User: The target is a PqqD family protein from Tistrella, possibly a single domain of it, and the binder is a nanobody.

Target: MTQPAPASSVLSPETLVRIRPGILTAEMDGETVLLDAESGAYSALGSTGSRIAALIAEPVSLGDLCRQLTGIYAVDSETCLADVTPFLEGLIGDGLVDVAG

Starting nanobody: QVQLVESGGGLVQAGGSLRLACIASGRTSGAFTIAWFRQAPGKEREFVAAIKLSNGKTYYGESVKGRFTISRDNAKNTVYLQMNRLKPEDTAVYFCAAANLELASDVDESEYNFWGQGTQVTVSS

What is the site like?

Model: It spans helices carrying target Thr48, Ile52, Asp83, Pro86 and Phe87, plus strand and loop residues such as Ala44 and Gly46. Structures here are computer models, and binding effects are predicted from them, not measured. Numbering is sequential along each chain, not an antibody scheme.

User: Would changing the nanobody's Arg27 to His, in CDR1, make it better?

Model: Probably not; predicted binding looks unchanged. Arginine contacts target Gly90 and forms a salt bridge with Asp94. Histidine keeps only a hydrogen bond to Asp94, so the bridge seems dispensable. The starting sequence remains the working design.

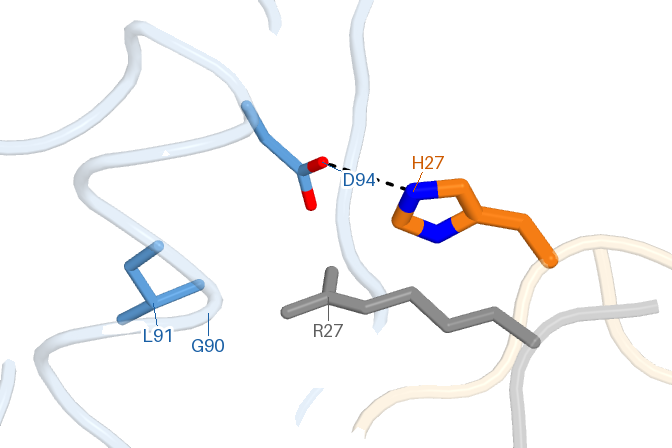
Arg27 to His near target Gly90, Leu91 and Asp94, with the old side chain gray, the new one orange and target residues blue. Here and below, any dashes link polar atoms that lie close in one sampled model; the text goes by what most predictions agree on, which may be fewer bonds.

User: How does Thr33 to Val, in CDR1, compare with the working design?

Model: It is predicted to bind better, and is kept. Neither residue steadily touches the target, but binder Asn100 gains a hydrogen bond to the backbone of target Gly46, suggesting an indirect effect on loop shape.

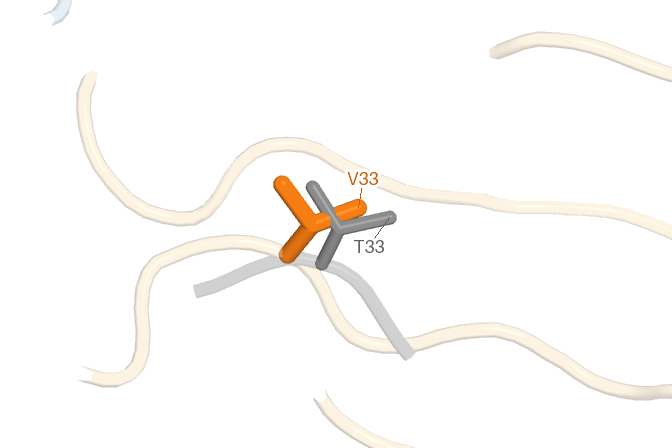
Thr33 to Val, with no target residue close enough to draw.

User: Tell me what Lys52 to Pro, in CDR2, does to affinity.

Model: It lowers predicted affinity sharply, so lysine stays. Lysine forms a salt bridge with target Asp83, while the variant cannot be placed reliably. Losing the charge or constraining the backbone could be responsible.

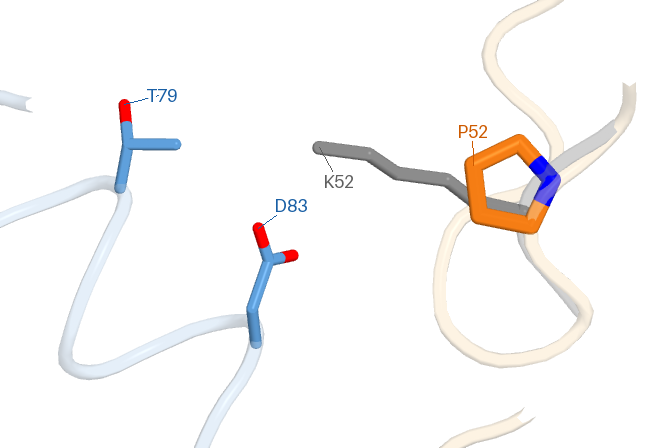
Lys52 to Pro, laid onto the earlier pose, near target Thr79 and Asp83.

User: Would Leu101 to Pro, in CDR3, be a setback?

Model: Yes, modelled binding worsens greatly, and leucine stays. It nestles against target Thr48, Ile52, Val84 and Phe87, a largely hydrophobic pocket. Proline yields no dependable pose, perhaps because it reaches less far and restricts the loop.

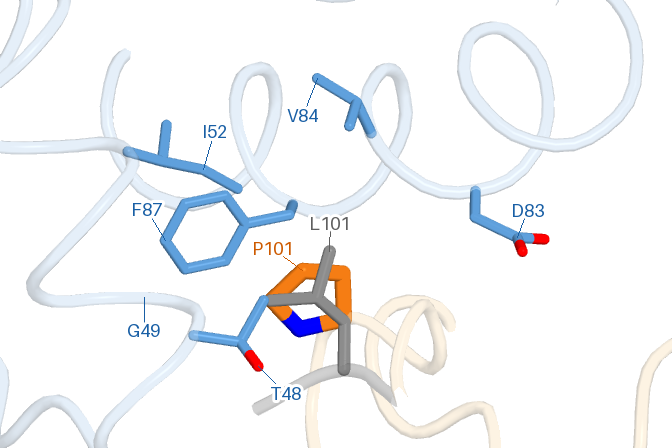
Leu101 to Pro beside target Thr48, Ile52, Val84 and Phe87.

User: Pick the word for Lys52 to Met: stronger or weaker?

Model: Much weaker, by prediction, so it is dropped. Methionine is long and flexible like lysine, yet its binding mode is uncertain. That points to the missing charge opposite target Asp83.

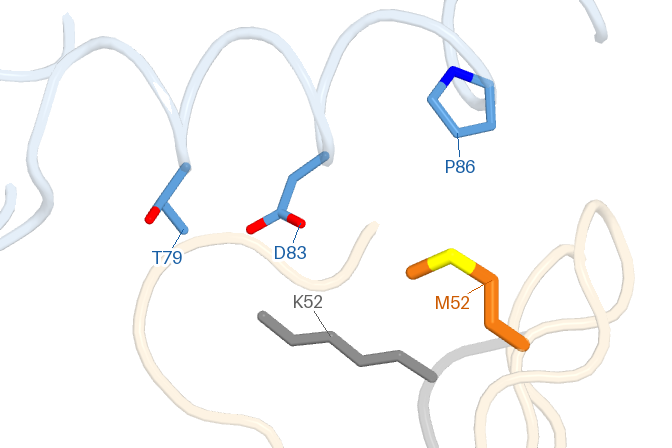
Lys52 to Met near target Thr79, Asp83 and Pro86.

User: Should Leu101 to Phe be considered a gain in binding?

Model: No, a large loss is predicted, and leucine stays. Phenylalanine touches the same pocket plus target Asp83. However, binder Asn100 loses target Gly46 and Phe87 while gaining a bond to Ser43, and binder Phe114 leaves target Ala44. The ring's bulk may displace the loop.

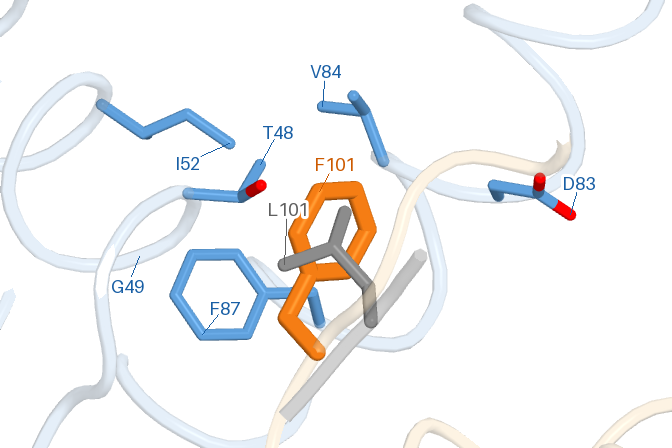
Leu101 to Phe among target Thr48, Ile52, Asp83, Val84 and Phe87.

User: Would Ser54 to Tyr, in CDR2, make the binder better?

Model: Probably, yes; predicted binding improves, and tyrosine joins the working design. Serine touches only target Pro86. Tyrosine lies against both Pro86 and Asp83 and hydrogen-bonds to the latter, apparently suiting a partly polar surface. Binder Leu103 also gains contact with target Val84.

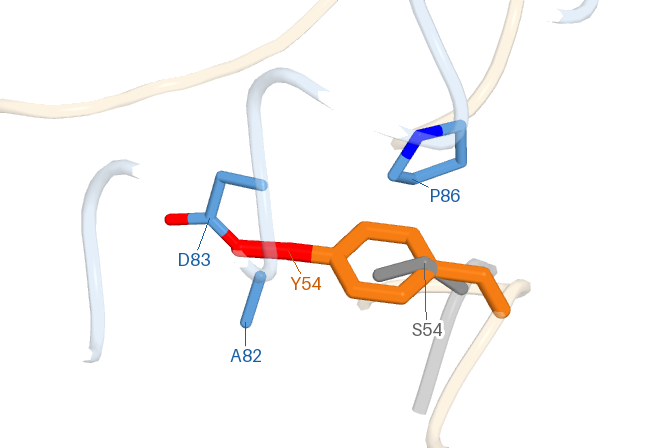
Ser54 to Tyr beside target Ala82, Asp83 and Pro86.

User: How does Leu103 to Trp, in CDR3, compare?

Model: It falls short in predicted affinity and is set aside. Leucine rests against target Thr48, Leu69, Tyr73, Cys80, Asp83 and Val84. Tryptophan adds Val75 and a hydrogen bond to Asp83, but binder Leu101 loses target Ile52 and Val84, and binder Asn100 its bond to target Ala44. The extra bulk seems to unseat its neighbors.

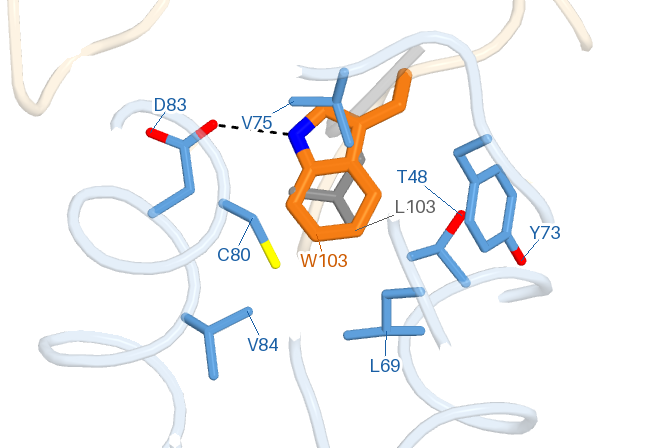
Leu103 to Trp among target Thr48, Leu69, Tyr73, Val75 and Asp83.

User: What does Asn113 to Leu, in CDR3, do to affinity?

Model: It leaves predicted affinity about the same, so asparagine stays. A hydrogen bond to the backbone of target Ala44 gives way to packing against Glu31, Ala44, Leu45 and Gly46, plausibly an even trade.

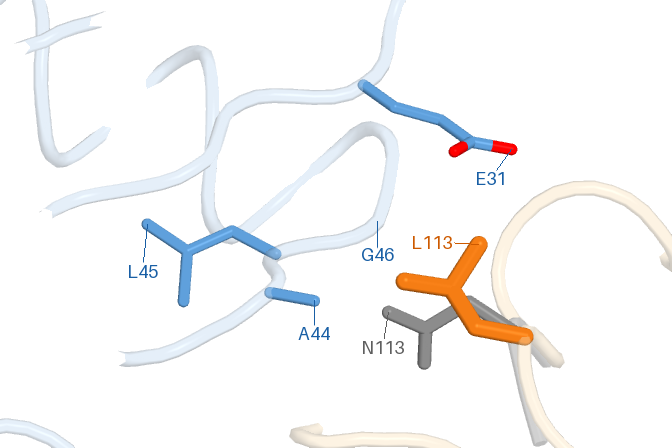
Asn113 to Leu near target Glu31, Ala44, Leu45 and Gly46.

User: Would Gly30 to Ser, in CDR1, be a step backward?

Model: No, the predictions make it a step forward, and it is kept. Glycine has no lasting contact, and serine only grazes target Pro86. That explains little, though replacing glycine may steady the loop.

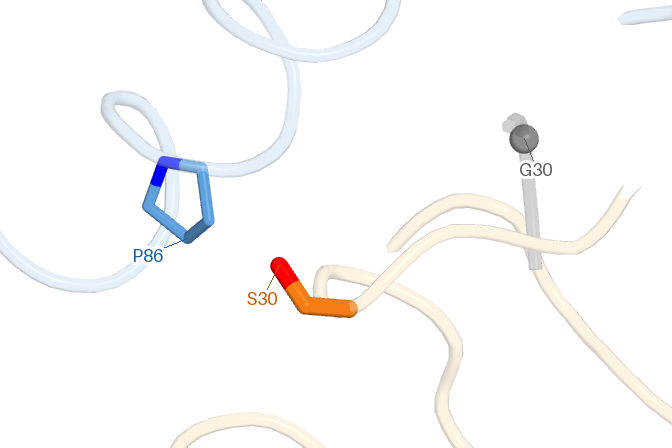
Gly30 to Ser near target Pro86, with the old binder laid onto the new pose.

User: And Ala31 to Ser next door: stronger or weaker?

Model: Stronger in the model, so it enters the working design. Both residues sit against target Pro86 and Phe87. The gain may come from new hydrogen bonds elsewhere: binder Tyr54 to the backbone of target Asp83, and binder Asn113 to target Glu31.

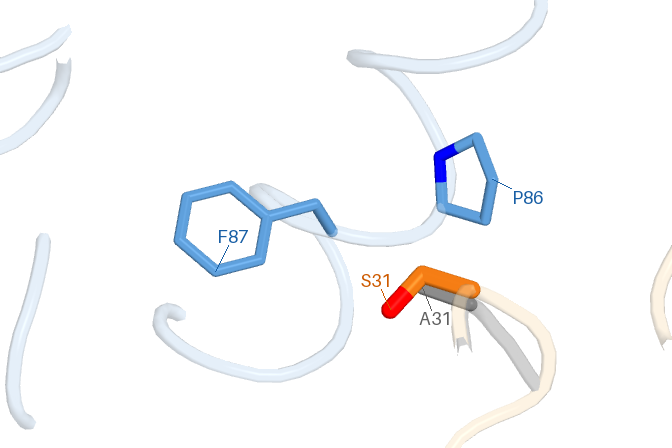
Ala31 to Ser beside target Pro86 and Phe87.

User: Does Asn100 to Ile, in CDR3, count as a gain?

Model: No, it is expected to lose binding, and asparagine stays. Isoleucine still touches target Leu45 and Phe87, but its side chain cannot replace the hydrogen bonds to the Ala44 and Gly46 backbone. Binder Leu101 also slips off target Ile52 and Val84, so asparagine may help position the loop.

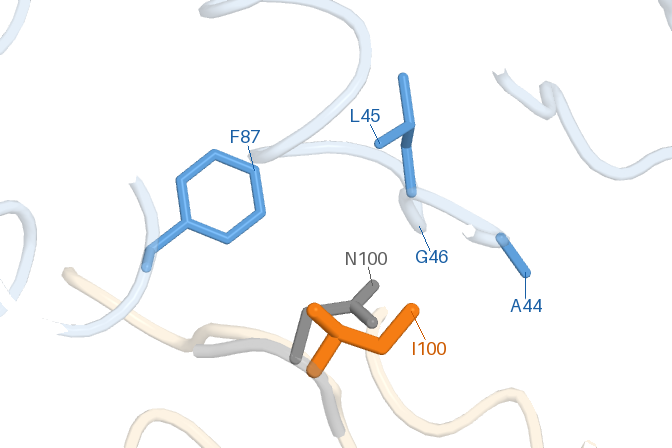
Asn100 to Ile near target Ala44, Leu45, Gly46 and Phe87.

User: Would Leu101 to Ile improve the binder?

Model: Probably not; predicted binding looks unchanged, and leucine stays. Isoleucine keeps the pocket contacts and adds target Asp83, though the hydrogen bonds gained with binder Ser31 disappear. The pocket seems to accept an aliphatic side chain of this size.

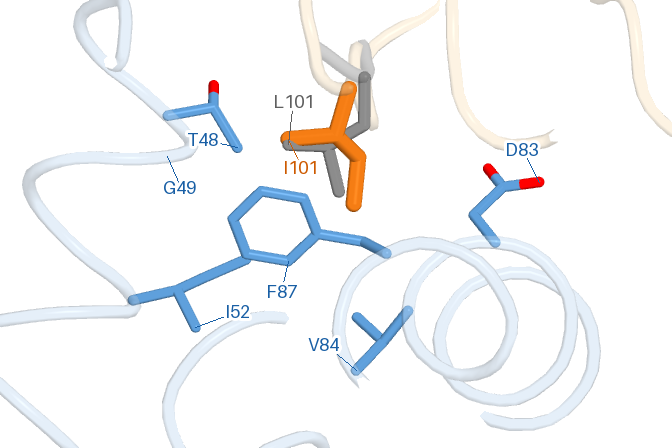
Leu101 to Ile among target Thr48, Ile52, Asp83, Val84 and Phe87.

User: How does Ala99 to Val, in CDR3, compare?

Model: It closely matches the working design in predicted affinity and is not adopted. Alanine makes no steady contact, while valine brushes target Gly46. Binder Asn100 loses its bonds to the target backbone, but binder Lys52, Tyr54 and Leu101 gain contacts at target Ala82 and Asp83, which may compensate.

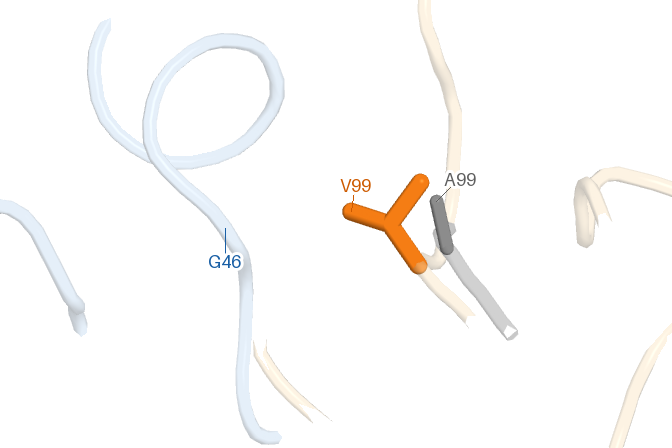
Ala99 to Val near target Gly46.

User: Tell me what Ser31 to Asn does to affinity.

Model: It lowers predicted affinity, so serine stays. Asparagine keeps target Pro86 but loses Phe87, and binder Tyr54 loses its bond to the backbone of target Asp83. A smaller side chain probably fits better here.

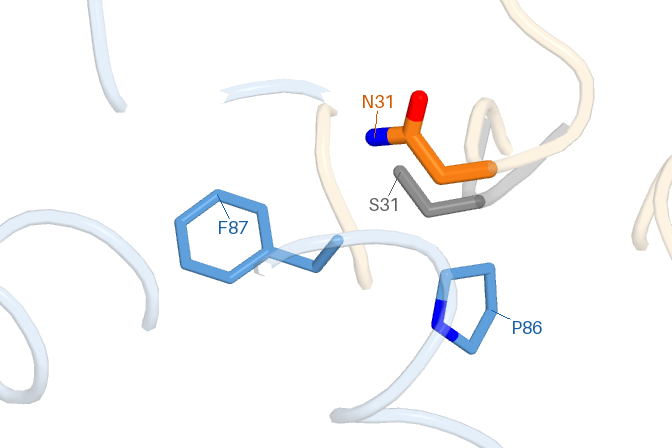
Ser31 to Asn beside target Pro86 and Phe87.

User: Would reverting Tyr54 to Ser be a setback?

Model: Yes, computed binding worsens greatly, and tyrosine stays. It now covers target Ala82, Asp83 and Pro86, hydrogen-bonding to Asp83's side chain and backbone. Serine holds none of these contacts, and binder Asn113 loses its bond to target Glu31.

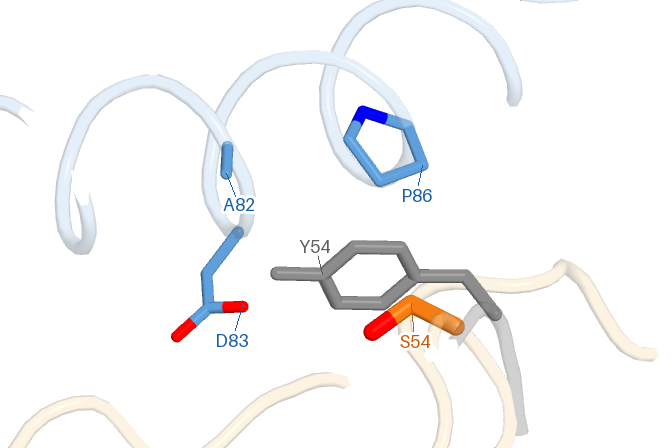
Tyr54 to Ser near target Ala82, Asp83 and Pro86.

User: Is binding stronger or weaker with Lys52 to Tyr?

Model: Far weaker, as predicted, so lysine stays. No trustworthy pose emerges. Like proline and methionine, tyrosine cannot form the salt bridge with target Asp83, the likeliest shared explanation.

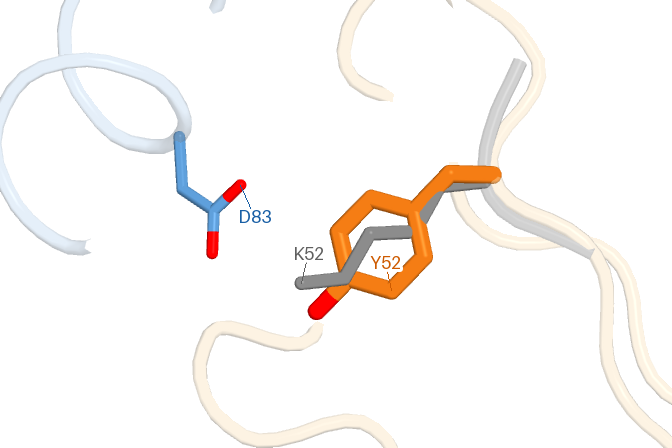
Lys52 to Tyr, laid onto the earlier pose, near target Asp83.

User: Which design is best overall?

Model: The one combining Gly30 to Ser, Ala31 to Ser, Thr33 to Val and Ser54 to Tyr. It is predicted to bind far better than the start, with a confidently modelled interface.

Final nanobody: QVQLVESGGGLVQAGGSLRLACIASGRTSSSFVIAWFRQAPGKEREFVAAIKLYNGKTYYGESVKGRFTISRDNAKNTVYLQMNRLKPEDTAVYFCAAANLELASDVDESEYNFWGQGTQVTVSS

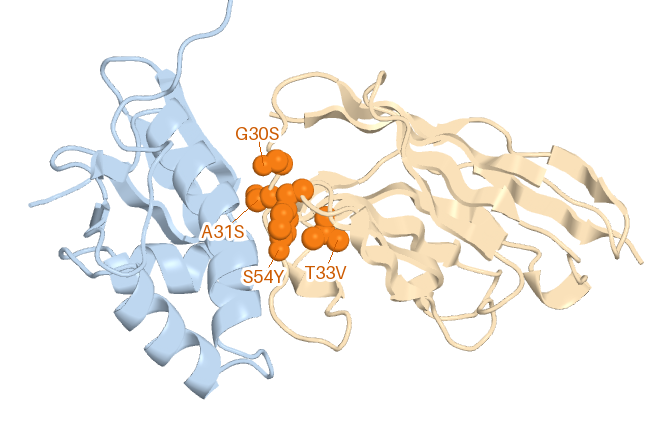
The final complex, with the target pale blue, the binder pale orange and side chains that differ from the start as orange spheres.

User: What does this target want from a binder?

Model: The predictions favor engaging target Asp83 with both a positive charge, from binder Lys52, and a hydrogen-bonding aromatic, binder Tyr54, which also covers target Pro86. In CDR3, they favor leucine or isoleucine at 101, leucine at 103, and asparagine at 100 facing the target backbone. Binder Glu111 also bonds to target Ser47 and Thr48, though its importance is untested.

In CDR1, they favor small serines at 30 and 31 and valine at 33. Binder positions 27, 99 and 113 tolerate the substitutions tried. The predictions argue against an uncharged residue at 52, proline at 101, aromatics at 101 or 103, isoleucine at 100, asparagine at 31 and shrinking Tyr54. Extra contacts seem to offer little when they unseat neighboring residues.